Student: The site on ferrous iron transport protein A poses a mixed chemical problem: exposed strand edges need hydrogen-bond partners, while the greasy side chains around them are bordered by charges.

The target sequence is: MDIWLSLDRLRAGQRGTVEKIGLTGPLGRRLTDLGLVEGTRVACRMTAPRGDPLAFELRGTVIALRASDARRILCRLEG

The starting minibinder, 68 residues long, is: QPLRIRASFVDPEGRLYTLVAEAEEEEAKAVARDRRGRLRASVRLLRSRNEDGDPSYLFIFTFPRRRR

The predicted pose of the binder on its target:
């Protein structure tokens, strides 16, 4: 049984595989250029205490997103 | 119009990182510091817009690699 959640629901130490990216505007294009595409494995490396923003490691880079943007990205949780 | 951002992050081990960034342009530089004020990462702030057209941003962290 697979568990799907938006990236804003990942907590520090959790990992996921990107399933769908609901960002198609300028921010979405920037994320694509940084390697955030469907199938990318991401790890939540650290978060603000209230969960916004969240920082993810992907492809050797660490990027942080606002929770409102991260919630538009669906991933499949990995153990 | 300048964008001022203060953010804090906690990793799985409970370490705190803080940064302050001010951007008048599309991109700005900042540093992330630990609880004792030591520099732990350099940061690029990139301004953008979200799907609703509202201002948004992302951070790109570069951690020192002198212990690789």
């Amino acid at each position: 049984m697979d568990i799907w959640l938006s990236l804003d629901r990942l907590r520090a130490g959790q990992r996921g595989t990107v399933e769908k990216i609901g960002l198609t505007g300028p921010l979405g294009r920037r994320l694509t250029d940084l390697g955030l595409v469907e199938g990318t494995r991401v790890a939540c490396r650290m978060t603000a205490p209230r969960g916004d923003p969240l920082a993810f490691e992907l492809r050797g880079t660490v990027i942080a997103l606002r929770a409102s943007d991260a919630r538009r990205i669906l991933c499949r949780l990995e153990g | 119009q300048p964008l001022r951002i203060r953010a804090s992050f906690v990793d799985p081990e409970g370490r705190l990182y803080t940064l302050v960034a001010e951007a008048e342009e599309e991109e700005a530089k900042a540093v992330a510091r630990d609880r004792r004020g030591r520099l732990r990462a350099s940061v690029r702030l990139l301004r953008s817009r979200n799907e609703d057209g509202d201002p948004s941003y992302l951070f790109i962290f570069t951690f020192p690699r002198r212990r690789r």

How do they meet?

Tutor: Every structure and binding effect here comes from computational prediction, not measurement. The binder's fifth strand pairs with the target's backbone at Val62 and Ala64, and its first strand does so at Thr47. Binder Phe9 lies among target Met46, Thr47, Pro53, Ala55 and Ala64, while an acidic binder loop reaches target Arg72.

Student: Does V10A with F63L compromise recognition of the target?

Tutor: Yes, predicted recognition is severely compromised. In the starting design, binder Val10 bonds backbone to backbone with target Thr47, and binder Phe63 rests against target Arg45 and Val62. The mutant cannot be placed reliably, so its contacts are unknown. Both swaps remove nonpolar surface, but neither can be blamed individually.

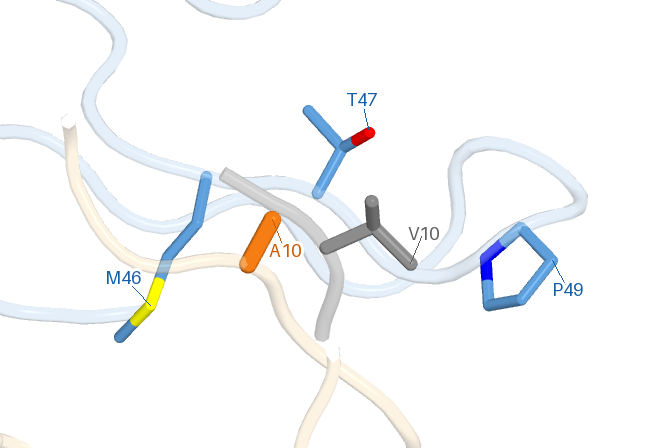
V10A overlaid on the earlier pose near target Met46, Thr47 and Pro49, with the old side chain gray, the new one orange and target residues blue. The close-ups each come from a single predicted structure, whose polar contacts are dashed; some don't hold up in repeat predictions, and the text doesn't count them.

Student: Does Y57Q with I60W compromise binding relative to the parent sequence, our best so far?

Tutor: Yes, predicted binding is far worse. Binder Tyr57 originally touches and hydrogen-bonds to target Arg66, while binder Ile60 meets target Leu34 and Ile63. Tryptophan might crowd that spot, and glutamine offers arginine no ring, but no trustworthy arrangement emerges to check either idea.

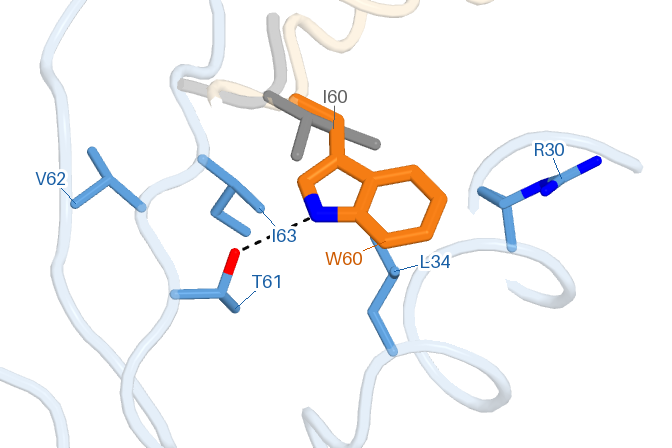
I60W beside target Arg30, Leu34 and Ile63.

Student: Is F59L likely to harm binding?

Tutor: No, it is predicted to help, and this mutant becomes the parent sequence. Leucine keeps phenylalanine's backbone bond and contact with target Ala64. Nearby, binder Leu58 gains target Leu65, while binder Tyr57 loses its hydrogen bond to target Arg66. Perhaps the smaller side chain lets the paired strands settle together more comfortably.

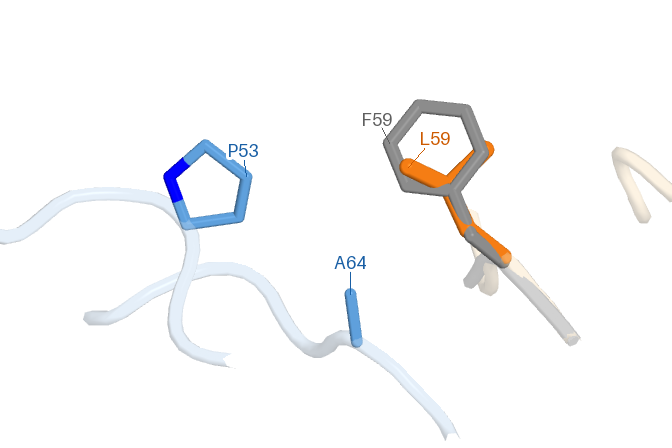
F59L beside target Pro53 and Ala64.

Student: Does L46F with S48M cost us anything in binding?

Tutor: No, predicted binding roughly holds, so the parent sequence stays. Either residue at binder position 46 leans on target Arg30. Binder Met48 gives up serine's hydrogen bond to the backbone of target Leu27 but touches both Leu27 and Pro26, possibly an even trade.

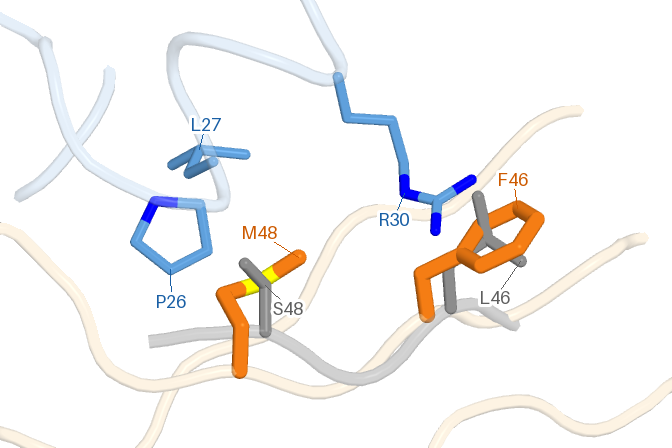
S48M and L46F near target Pro26, Leu27 and Arg30.

Student: Does F9M compromise recognition?

Tutor: Yes, modelled recognition falls sharply. Methionine keeps most of binder Phe9's neighbors, exchanging target Ala64 for Leu54. That modest change hardly explains the loss, though a flexible chain may fill this hydrophobic patch less well than a flat, rigid ring.

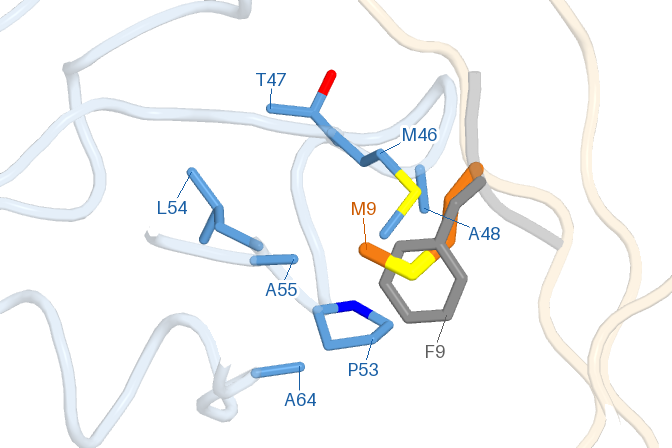
F9M among target Met46, Thr47, Pro53, Leu54, Ala55 and Ala64.

Student: Does V10Q with P12L weaken binding relative to the parent sequence?

Tutor: No, the prediction about matches it, and neither swap is kept. Binder Gln10 retains the bond to target Thr47, which uses only backbone atoms. Binder Leu12 extends proline's contact with target Ala12 to Gly13, without evident benefit.

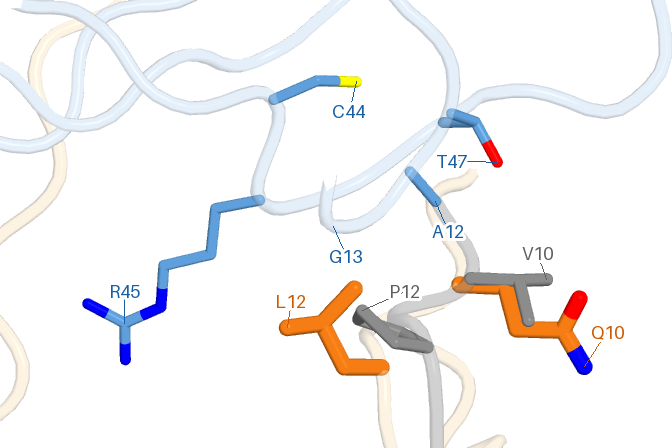
P12L and V10Q near target Ala12, Gly13 and Thr47.

Student: Is R49G with L59K likely to be harmful?

Tutor: Yes, the prediction is worse. Binder Arg49 only grazes target Pro26 and Leu27, and glycine makes no lasting contact. Binder Lys59 keeps the backbone bond to target Ala64 but loses leucine's packing there, and binder Ser48 lets go of target Leu27. Glycine may loosen its strand, or charge may suit position 59 poorly.

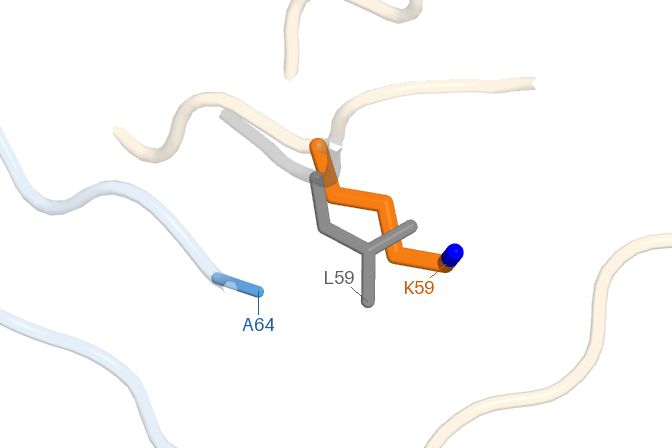
L59K beside target Ala64.

Student: Does N50P with F63Y cost us any binding?

Tutor: Yes, the computed loss is large, with no dependable bound structure. In the parent sequence, Asn50 brushes target Asp69, and binder Phe63 covers target Arg45, Met46 and Val62. Proline could distort the binder's fourth strand, or tyrosine's hydroxyl could fit badly; this mutant cannot distinguish them.

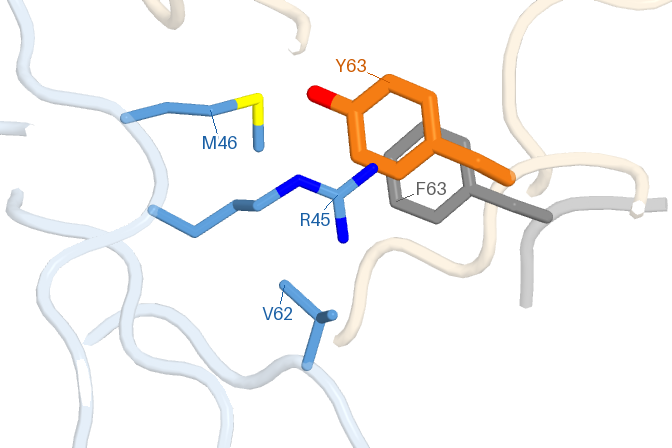
F63Y overlaid on the earlier pose near target Arg45, Met46 and Val62.

Student: Does Y17F compromise recognition of the target?

Tutor: No, predicted recognition is essentially unaffected, and the parent sequence stands. Both rings lie against target Met46, so the hydroxyl appears dispensable, although some contacts shift elsewhere.

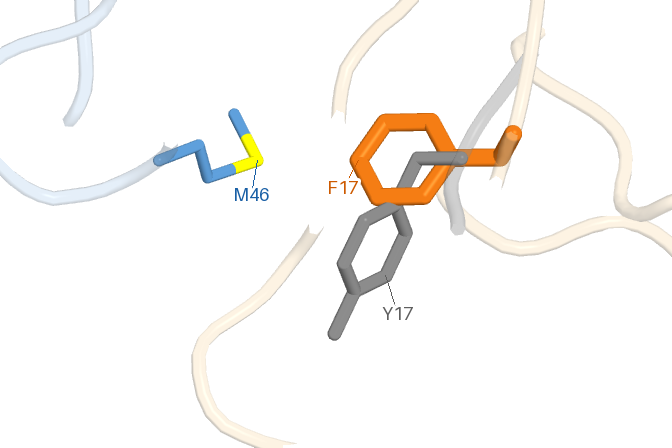
Y17F beside target Met46.

Student: Does F9Y with L58F compromise binding compared with the parent sequence?

Tutor: Yes, the modelled mutant is far worse. Binder Tyr9 keeps target Ala55 but leaves Met46, Thr47, Pro53 and Ala64 for Arg45 and Val62. Binder Phe58 retains leucine's partners and adds target Leu34. Suspicion falls on position 9, since burying a hydroxyl without a partner is costly.

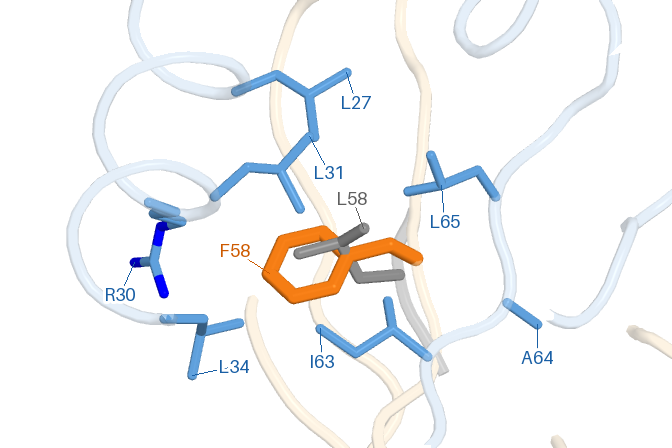
L58F among target Leu27, Arg30, Leu31, Leu34 and Leu65.

Student: Is E27N with E51T likely to hurt binding?

Tutor: Yes, it is expected to hurt. Binder position 27 has no stable target contact either way. Binder Glu51 touches target Leu23 and Arg72 and hydrogen-bonds to Thr24 and Gly25; threonine keeps only the Thr24 backbone bond and the Arg72 contact. A longer, charged side chain probably suits this target loop better, though the swap is not isolated.

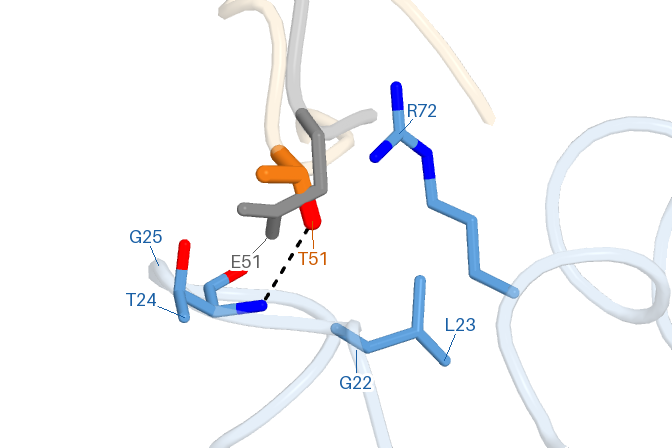
E51T near target Leu23, Thr24, Gly25 and Arg72.

Student: Does S48M with F63M cost us anything?

Tutor: Yes, predicted binding declines. Binder Met48 touches target Leu27 without serine's hydrogen bond, and binder Met63 merely skims target Val62, where phenylalanine also reaches Arg45 and Met46. Because S48M is tolerated alongside L46F, the missing ring is the likelier cause.

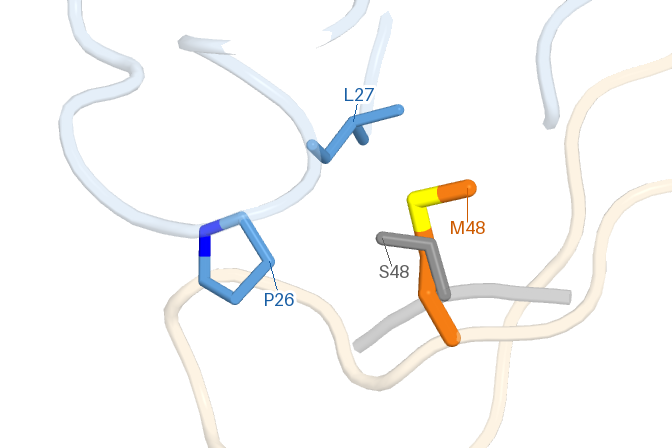
S48M beside target Pro26 and Leu27.

Student: Does S8K with F61D compromise recognition?

Tutor: Yes, computed recognition suffers greatly. Binder position 8 stays at the fringe of target Thr47, Ala48 and Pro49. Binder Asp61 preserves the backbone bond to target Val62 but loses phenylalanine's packing against Met46 and Val62. Replacing a ring with a charge on that greasy surface plausibly does the damage.

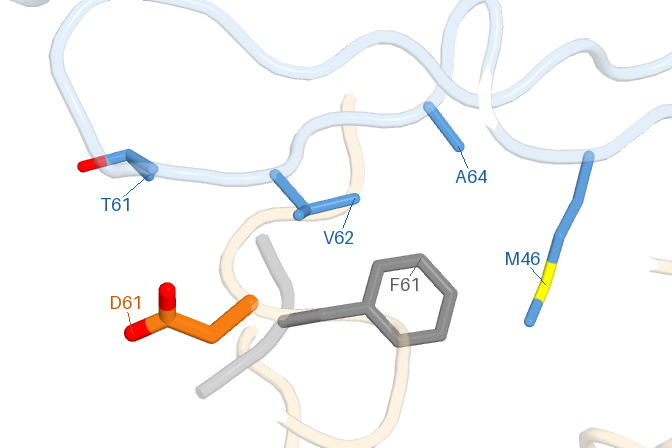
F61D near target Met46, Val62 and Ala64.

Student: Does L58F alone compromise binding relative to the parent sequence?

Tutor: No, the two are predicted to be about equal, so leucine stays. The ring keeps target Leu27, Arg30 and Leu31, trading Leu65 for Leu34 and Ile63. This tolerance points to F9Y as the harmful swap in their earlier pairing.

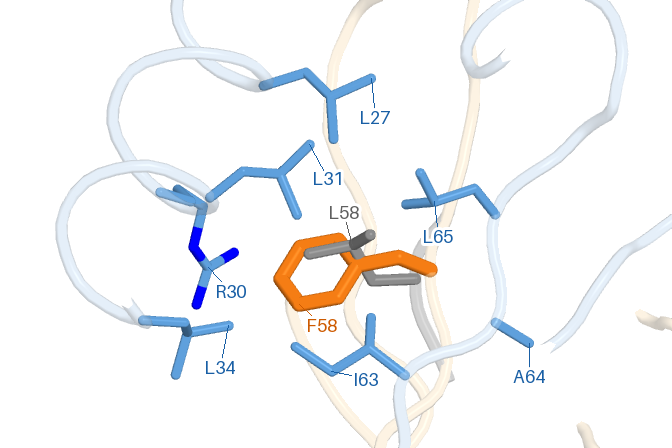
L58F among target Leu27, Arg30, Leu31, Leu34, Ile63 and Leu65.

Student: Is V10E with F63M likely to be harmful?

Tutor: Yes, the prediction marks it as harmful. Binder Glu10 maintains the backbone bond to target Thr47, but binder Met63 has no lasting hold on target Arg45, Met46 or Val62. Both mutants containing F63M fare worse, which supports a role for the ring without proving it.

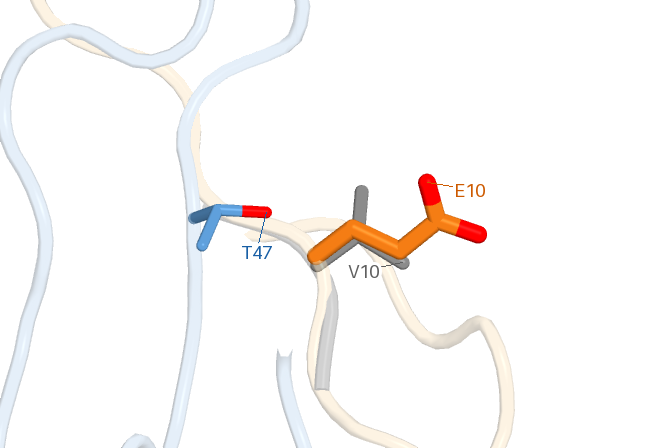
V10E beside target Thr47.

Student: Does L19V with S56T cost us anything in binding?

Tutor: No, it gains predicted binding, and both swaps join F59L in the parent sequence. Binder Thr56 keeps serine's hydrogen bond to target Asp69 and now also nestles against Asp69 and Leu27. Binder Arg49 gains a backbone bond to target Leu27, though binder Leu58 loses target Leu31 and Leu65. Threonine's extra methyl and preference for strands may explain the gain. Binder position 19 shows no persistent target contact before or after, but could act through the fold.

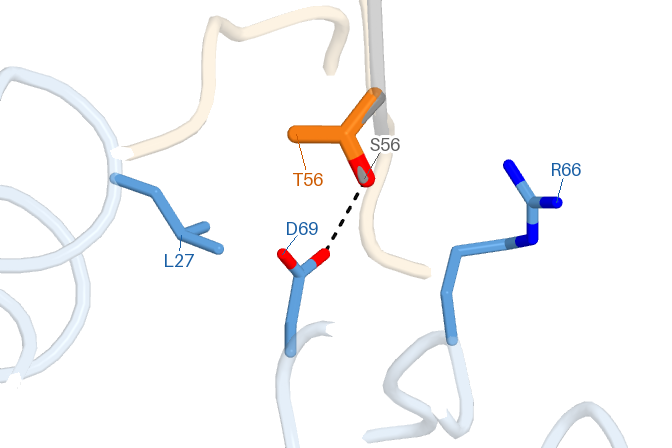
S56T near target Leu27, Arg66 and Asp69.

Student: Does F9L with L59Y compromise recognition?

Tutor: Yes, predicted recognition is far poorer than with the new parent sequence. Binder Leu9 loses target Ala55 and Ala64 while picking up Leu54. Binder Tyr59 keeps leucine's bond and contact with target Ala64. The resemblance to F9M suggests the lost ring matters, although L59Y may contribute.

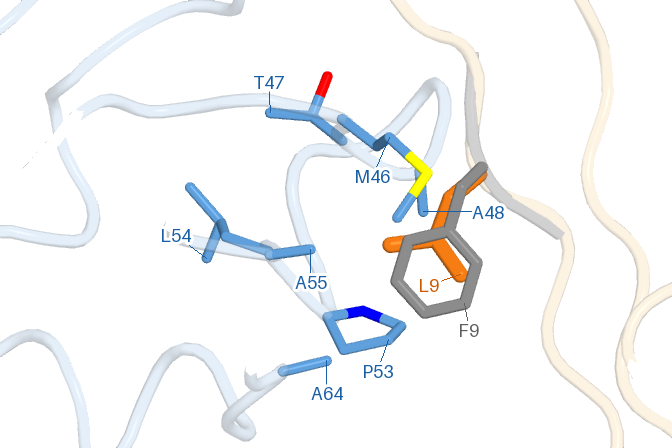
F9L among target Met46, Pro53, Leu54, Ala55 and Ala64.

Student: Does F9Y with E26D compromise binding relative to the parent sequence?

Tutor: Yes, modelled binding drops steeply. Of phenylalanine's partners, binder Tyr9 retains only target Ala55, while neither acid at binder position 26 consistently reaches the target. Again, the hydroxyl seems to push the ring off its hydrophobic patch.

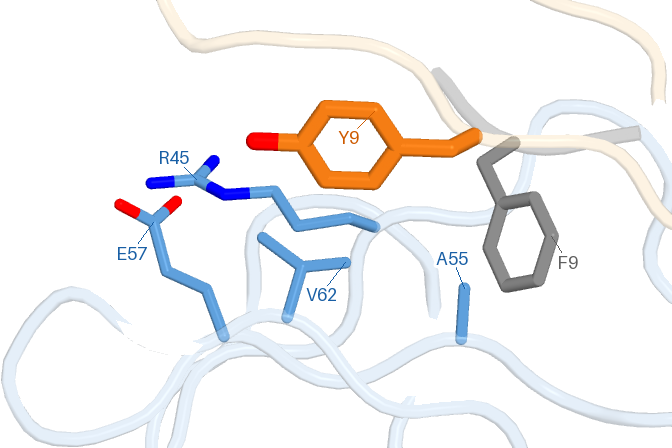
F9Y near target Arg45, Ala55, Glu57 and Val62, with the old binder overlaid on the new pose.

Student: Which design comes out best overall?

Tutor: The one carrying L19V, S56T and F59L. It is predicted to bind far better than the start, with a confidently modelled interface.

Its sequence is: QPLRIRASFVDPEGRLYTVVAEAEEEEAKAVARDRRGRLRASVRLLRSRNEDGDPTYLLIFTFPRRRR

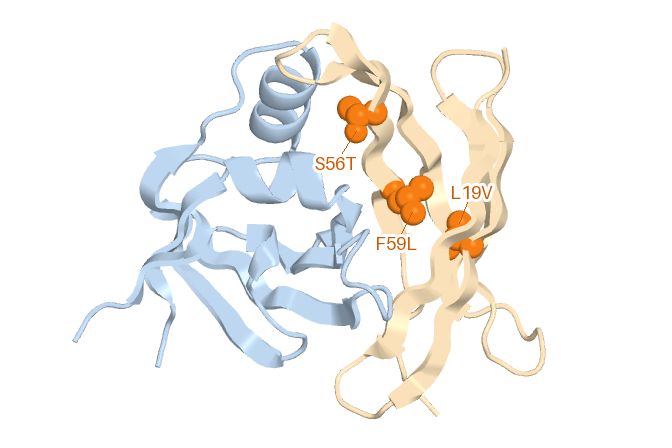
The whole final complex, with the target pale blue, the binder pale orange and side chains that differ from the start as orange spheres.

Student: So what does this target want from a binder?

Tutor: The predictions favor strand pairing flanked by well-fitted hydrophobic side chains. Binder positions 10, 59 and 61 supply backbone bonds to target Thr47, Ala64 and Val62, respectively, yet mutants can keep those bonds and still fare badly. The clearest preference is phenylalanine at binder position 9. Phenylalanines at 61 and 63, over target Met46 and Val62, also look valuable, though that evidence comes from paired swaps. Leucine is favored over phenylalanine at binder position 59, while 58 accepts either.

At the polar rim, the predictions lean toward binder Glu51 against target Thr24 and Gly25, and binder Thr56, seen only together with Val19, against target Asp69 and Leu27. They argue against methionine, leucine or tyrosine at binder position 9 and, more tentatively, against charge at 59 or 61, extra bulk at 60, replacing Phe63, and glycine or proline in the fourth strand.